# Fitting a minibinder to an acidic patch on a transcriptional repressor

A protein surface crowded with carboxylates is an awkward thing to bind. Aspartate and glutamate are comfortable in water, and a partner that covers them must make up for the water it displaces. The site here, on a transcriptional repressor from Coriobacteriia, posed that problem, with acidic side chains spread across its helices and loops.

Target sequence: MQQRRNTHQRQLVLEAVQGRCDHPTADDIYLEVRARDQRISRATVYRNLHLLAEDGQITSVRVPGGERFDRRRDDHTHVVCRVCGAVADAPLPYLDELDEDAARATGYEVTSHEILFEGICPTCQKSLRDQASDEGHEARGA

Starting minibinder, 80 residues long: NNMTSYEKNKLRRFTGRAIVRVIIAARAGNEEKVEYKLRLMLRSGVSAERIEELLEEGAEDDPEREKILRIAFRLLRALQ

Predicted starting complex, target first:
Amino acid sequence: MQQRRNTHQRQLVLEAVQGRCDHPTADDIYLEVRARDQRISRATVYRNLHLLAEDGQITSVRVPGGERFDRRRDDHTHVVCRVCGAVADAPLPYLDELDEDAARATGYEVTSHEILFEGICPTCQKSLRDQASDEGHEARGA
Amino acid sequence: NNMTSYEKNKLRRFTGRAIVRVIIAARAGNEEKVEYKLRLMLRSGVSAERIEELLEEGAEDDPEREKILRIAFRLLRALQ
């Protein structure tokens, strides 16, 4: 009985992550799951997210501002928009040579690295272009 | 078990990457790389038994399976 309830809540959390490609926060997942189970606590959702990540069914990704969750389980890199905070996949392979170079340079036995690119997403690029055009028009109109 | 969720996830992913590299290196006959990666896995807490299981699984459909396992198992035993 307790096992069936825990399995159901874990499955709801897994489905919420699997249904998205936008790298949601734990709170984003909580709000989505709460729509289906109005009595679920934030603590329960957060615990299940970390259990799922520990089991390797999802990935926990640390970015500025906190933790994001990714349905993908393979090593890959990410890019965050410095304007709006959106996170996207950067489909680059894991670069084993960086670990080996770092080991050579430091004498450490290096087992991993993470890469997070920062940039401006296509939506924000368009918004900034439109804003710059409007500002230029207004200035000339004086 | 004192490892955080983050550390456990990192070890799992490292282990997966390392096994792939051992297989590639063993297929190429690069015993120095094989030994380095096996030692790194052992020092990271991956048991020799687990490494053997992963090697057998990872090389299951490899046409050079026998060469890969012969090199990797010999070097693994030498490190113990």

A script chose the mutations, and each step was made on the best design so far, called the reference. All structures and changes in binding were computed, not measured.

## Step 1: p.Arg13Met

Arg13, in the binder's first helix, lay against the target's Asp75 and formed a salt bridge with it. Introduced into this binder, p.Arg13Met was a large setback for predicted binding. The variant could not be placed on the target with confidence and was dropped. Methionine is long and flexible but uncharged, which suggested that arginine's polar, positive tip mattered here.

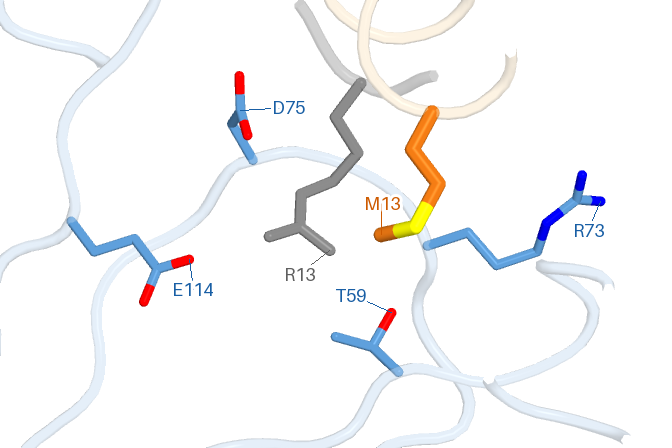
The binder's p.Arg13Met near target Thr59, Arg73, Asp75 and Glu114, with the old side chain gray, the new one orange and target residues blue. Here and below, any dashes link polar atoms that lie close in one sampled model; the text follows the consensus of the predictions, so the two can differ.

## Step 2: p.Tyr6Arg

Near the start of the same helix, Tyr6 made a hydrogen bond to the target's Glu114. The computed binding verdict on p.Tyr6Arg was steady, so the reference stood. The binder shifted, with Arg6 resting on target Glu54 and their backbones sharing a hydrogen bond. Binder Lys10 lost its salt bridge to target Glu114, so gains and losses may have cancelled.

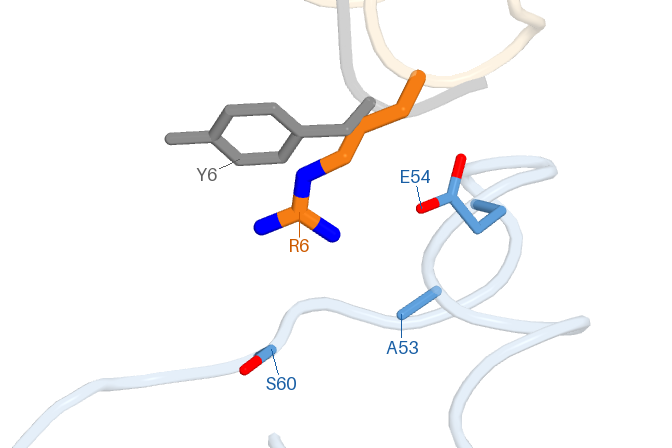
The binder's p.Tyr6Arg near target Ala53, Glu54 and Ser60, with the old binder overlaid on the new pose.

## Step 3: p.Phe14Leu

Phe14, also in the binder's first helix, rested against the target's Thr111. When it came to p.Phe14Leu, predicted binding got much worse, and phenylalanine stayed. No reliable arrangement of the complex emerged. Leucine is hydrophobic too, so the ring's size and flat face probably supplied a fit that the smaller group could not.

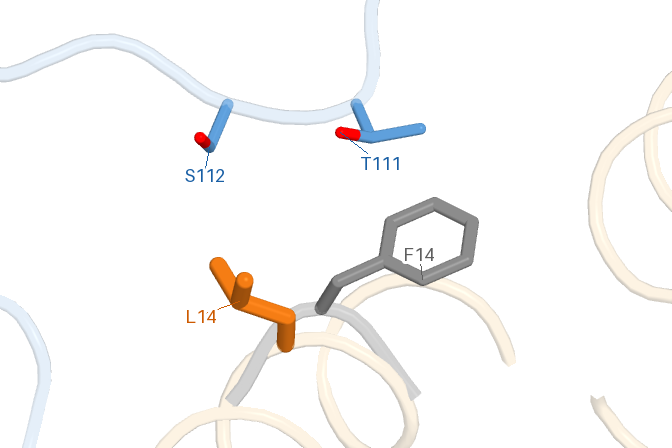
The binder's p.Phe14Leu, overlaid on the earlier pose, near target Thr111 and Ser112.

## Step 4: p.Arg13Tyr

This mutation put an aromatic ring in place of binder Arg13, a salt-bridge partner of target Asp75. When p.Arg13Tyr was introduced, the complex was predicted to be far weaker, and the mutation was discarded. The binder's placement became uncertain. Tyrosine can donate a hydrogen bond, but like methionine it apparently could not replace a long, positive side chain beside an acidic loop.

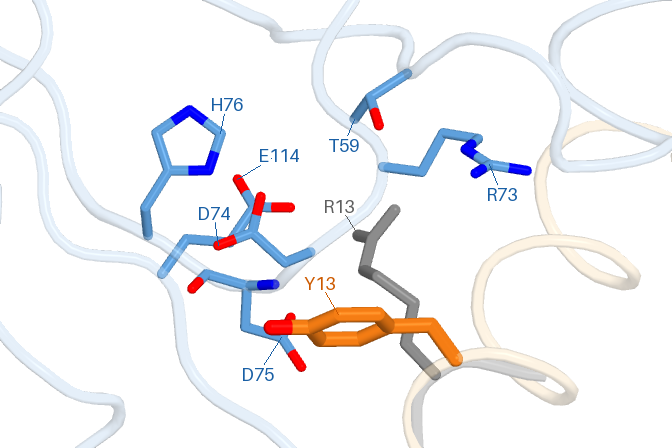
The binder's p.Arg13Tyr, overlaid on the earlier pose, near target Arg73, Asp74, Asp75 and His76.

## Step 5: p.Arg12Asp

Arg12, in the binder's first helix, only grazed the target's Ala53 and Gly56. Given p.Arg12Asp, binding was expected to be essentially unaltered, and the reference was kept. Asp12 made no lasting contact with the target. The position probably lay too far toward the rim for even a charge reversal to matter.

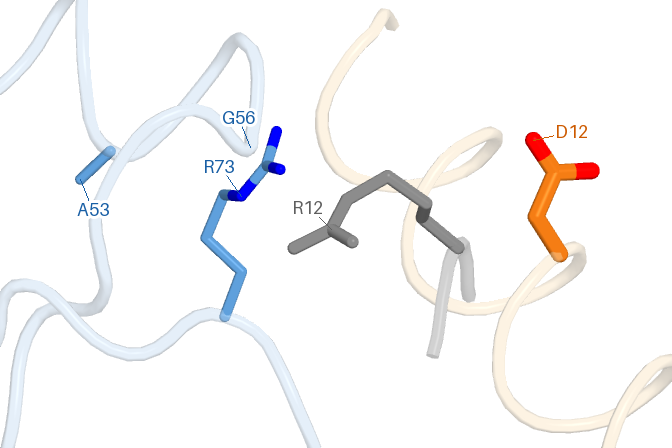
The binder's p.Arg12Asp near target Ala53, Gly56 and Arg73.

## Step 6: p.Arg21Gln

Farther along the first helix, binder Arg21 leaned on the target's Asp96 in a salt bridge. In this binder, p.Arg21Gln was an improvement for predicted binding, and the variant became the reference.

Gln21 stayed against Asp96, now through a hydrogen bond, and binder Asn9 gained contact with target Gly56. Exposed salt bridges often contribute little, and the shorter amide may have held the same partner with less flexibility to give up.

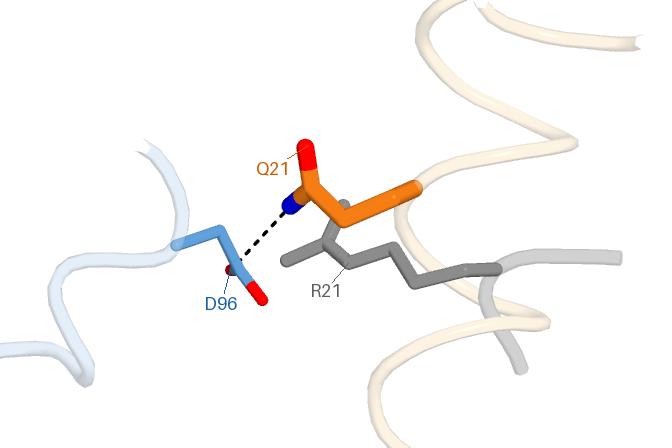
The binder's p.Arg21Gln beside target Asp96.

## Step 7: p.Tyr6Arg

In the reference carrying Gln21, binder Tyr6 already sat against target Glu54, with a hydrogen bond between their backbones. The predicted verdict on p.Tyr6Arg in this setting was steady, and it was not adopted. Arg6 reproduced both contacts, which evidently did not require a particular side chain. Elsewhere, binder Arg13 reached target Asp74, while binder Asn9 and Arg17 gave up some contact, perhaps an even trade.

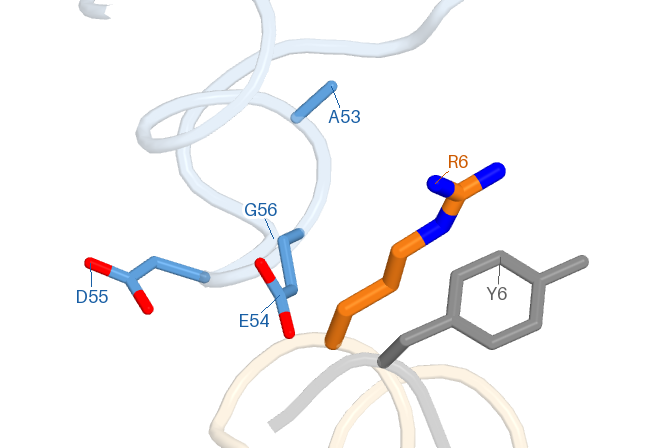
The binder's p.Tyr6Arg near target Ala53, Glu54, Asp55 and Gly56.

## Step 8: p.Arg17Phe

From the binder's first helix, Arg17 lay against target Asp75 and Tyr94, paired its charge with Asp75 and hydrogen-bonded to the backbone of target Thr111. With p.Arg17Phe, modelled binding got far worse, so arginine remained. There was no trustworthy bound structure to inspect. Phenylalanine offers neither a charge nor a side-chain hydrogen-bond donor, so it presumably could not link these separate parts of the target.

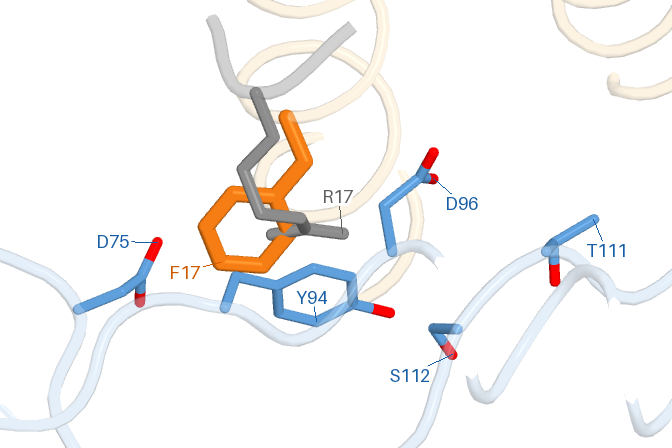
The binder's p.Arg17Phe among target Asp75, Tyr94, Asp96 and Thr111.

## Step 9: p.Ser5Gly

At the start of the binder's first helix, Ser5 touched and hydrogen-bonded to target Asp55. Once p.Ser5Gly was introduced, the predicted complex was tighter, and Gly5 joined Gln21 in the reference.

Gly5 only brushed target Glu54. Binder Asn9 no longer lay against target Gly56, and binder Arg13 lost its salt bridge to target Asp75, so the contacts did not explain the gain. Possibly, removing the side chain gave this end of the helix more freedom to settle.

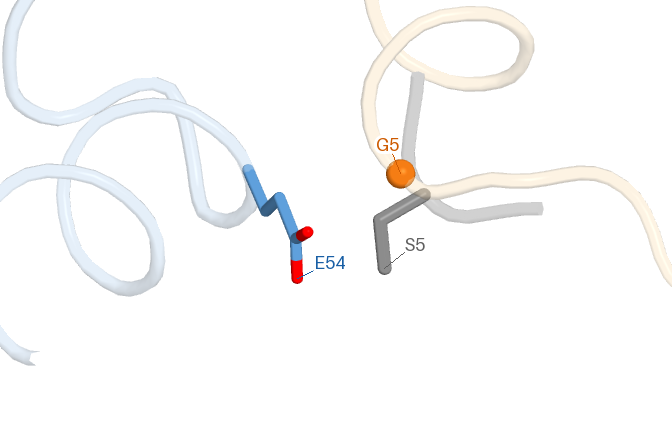
The binder's p.Ser5Gly near target Glu54, with the old binder overlaid on the new pose.

## Step 10: p.Ser44Gln

Ser44, in the binder's second helix, scarcely reached the target's Thr111. Given p.Ser44Gln, the expectation was for about the same binding, and the reference stood. The longer Gln44 settled on Thr111, and binder Arg13 regained its salt bridge. However, binder Leu40 came off Thr111, and binder Asn9 lost hydrogen bonds to the target backbone at Ala53 and Glu54, which may have offset the benefit.

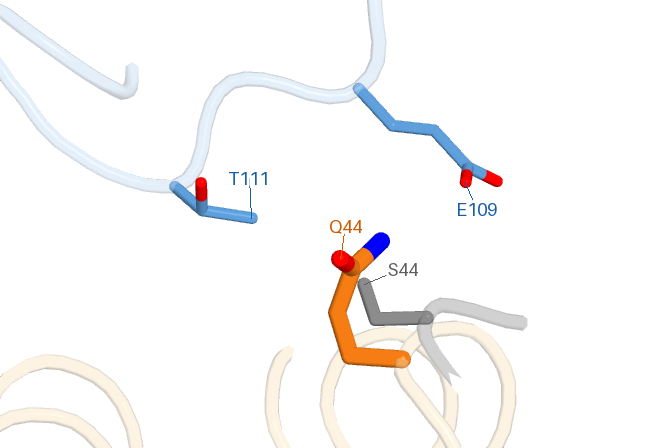
The binder's p.Ser44Gln near target Glu109 and Thr111.

## Step 11: p.Arg17Trp

Tryptophan next replaced binder Arg17, which spanned target Asp75, Tyr94 and Thr111. Introduced here, p.Arg17Trp was a severe setback for computed binding and was rejected. No convincing docked position was found. As with phenylalanine, a rigid, neutral ring seemed a poor substitute for a charged group that donates hydrogen bonds in several directions.

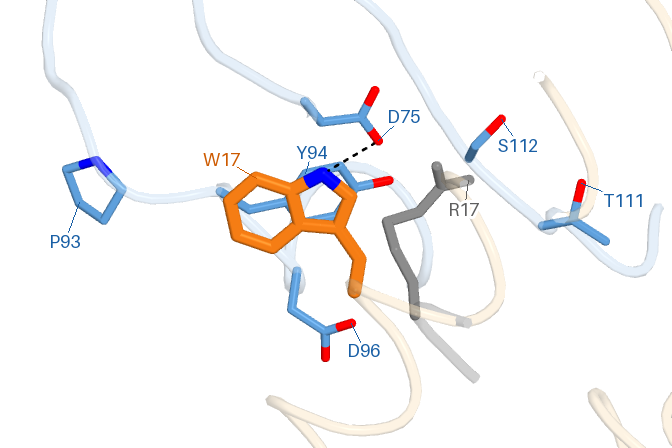
The binder's p.Arg17Trp among target Asp75, Pro93, Tyr94, Asp96 and Thr111.

## Step 12: p.Phe14Ile

This mutation swapped the ring of binder Phe14, lying on target Thr111, for a branched aliphatic group. The predicted verdict on p.Phe14Ile was sharply worsened binding, leaving the reference unchanged. The binder took up a different position, in which Ile14 had no consistent target partner. Together with the leucine result, this suggested that hydrophobicity alone was not enough here.

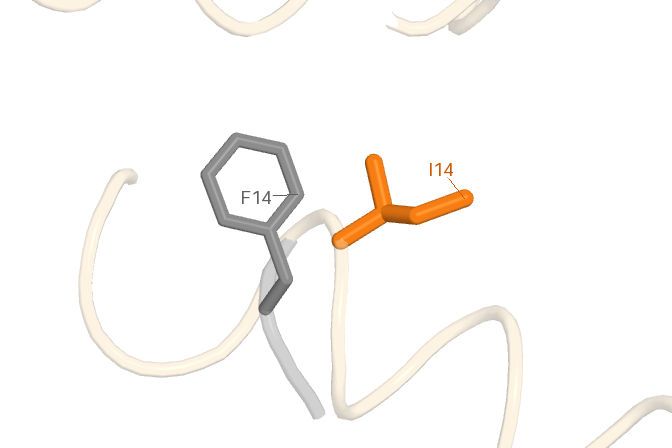
The binder's p.Phe14Ile, with the old binder overlaid on the new pose and no target residues drawn.

## Step 13: p.Leu40Lys

Leu40, in the binder's second helix, nestled against target Glu109 and Thr111. When it came to p.Leu40Lys, predicted binding got much worse, and leucine was retained. The complex could not be modelled with confidence. Lysine might in principle pair with Glu109, but leucine's compact, nonpolar bulk probably suited this spot better than a charge that is costly to take out of water.

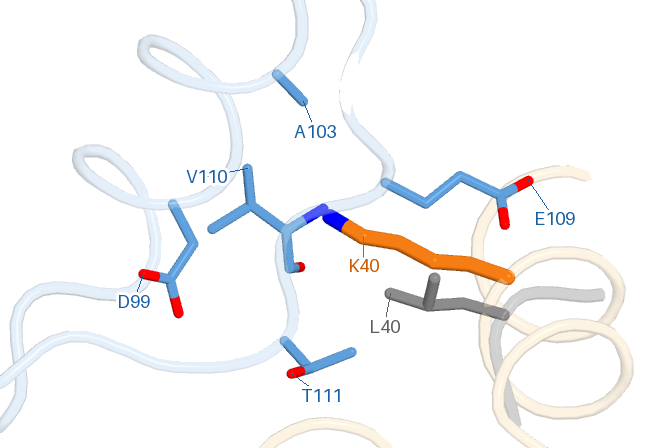
The binder's p.Leu40Lys, overlaid on the earlier pose, near target Asp99, Ala103, Glu109, Val110 and Thr111.

## Step 14: p.Tyr6Arg/p.Lys37Tyr

Two binder helices changed together. In the first, Tyr6 by now only skimmed target Glu54, and in the second, Lys37 formed a salt bridge with target Glu100. When p.Tyr6Arg/p.Lys37Tyr was introduced, the modelled complex was tighter, and both mutations entered the reference.

Arg6 lay on Glu54 with a hydrogen bond between backbones, while Tyr37 rested against Glu100 and hydrogen-bonded to it. Binder Thr4 also met Glu54, and binder Arg13 engaged target Asp74 and Asp75, although binder Asn9 lost hydrogen bonds to the target backbone. Closer packing in both regions may have helped, but neither mutation was tried alone on this reference, so neither could take the credit.

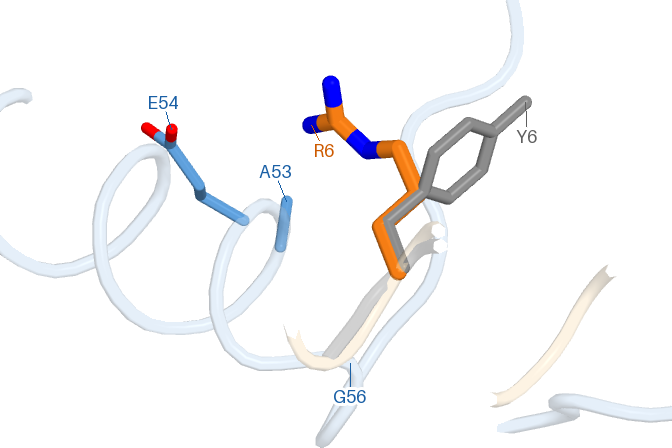
The binder's p.Tyr6Arg near target Ala53, Glu54 and Gly56, with the old binder overlaid on the new pose.

## Step 15: p.Ser44Gln

With Arg6 and Tyr37 in place, binder Ser44 still made only glancing contact with target Thr111. Given p.Ser44Gln, binding was now expected to improve, and the mutation was carried forward. Gln44 lay against Thr111 as in step 10, but this time binder Leu40 kept its hold and no other contact was lost. That difference may explain why a previously neutral mutation helped.

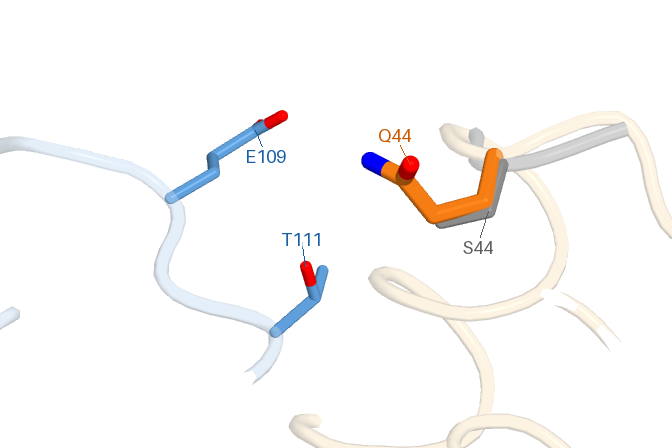
The binder's p.Ser44Gln beside target Glu109 and Thr111.

## Step 16: p.Gly5Asn

Binder Gly5 now shared a backbone hydrogen bond with target Glu54. Introduced into this binder, p.Gly5Asn was a setback for predicted binding, and glycine stayed. Asn5 hydrogen-bonded to target Asp55, as serine had, but binder Thr4 and Arg6 lost their packing against Glu54, and binder Asn9 lost its bond to the backbone of target Gly56. A side chain reaching for Asp55 may have kept the helix from its most favorable fit.

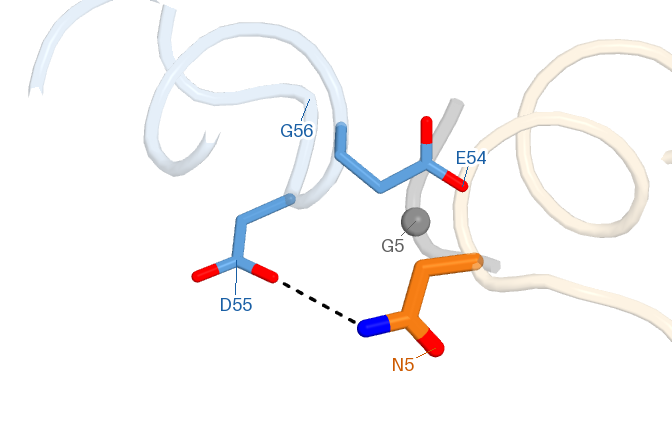
The binder's p.Gly5Asn near target Glu54, Asp55 and Gly56.

## The design with p.Ser5Gly/p.Tyr6Arg/p.Arg21Gln/p.Lys37Tyr/p.Ser44Gln

The reference from step 15 was the best design overall. It was predicted to bind far better than the starting minibinder, and its interface was modelled with confidence.

Final sequence: NNMTGREKNKLRRFTGRAIVQVIIAARAGNEEKVEYYLRLMLRQGVSAERIEELLEEGAEDDPEREKILRIAFRLLRALQ

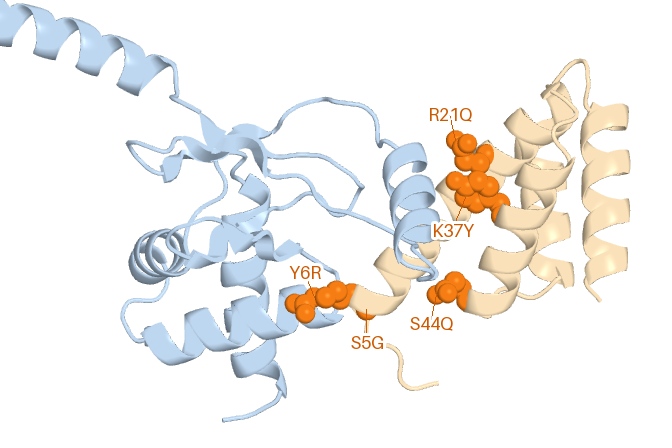
The whole final complex, with the target pale blue, the binder pale orange and side chains that differ from the start as orange spheres.

## What this target wants from a binder

The predictions favored arginine at binder positions 13 and 17. In the final complex, both formed salt bridges with target Asp75 and hydrogen bonds to the target backbone, and Arg17 also engaged target Tyr94 and Asp96. Around target Thr111, shape appeared to count, with the binder supplying an aromatic ring at 14, a nonpolar leucine at 40 and, in a suitable background, glutamine at 44.

Not every carboxylate called for another positive charge. Binder Lys33 and Arg43 kept salt bridges to target Glu100 and Glu109, though neither was varied. Neutral hydrogen-bonding side chains served at binder positions 21 and 37, the latter tested only alongside Arg6. Near target Glu54, the predictions favored backbone contact, with glycine at binder position 5.

The changes they disfavored in the binder were methionine or tyrosine at 13, aromatic rings at 17, smaller aliphatic groups at 14, lysine at 40, and serine or asparagine at 5.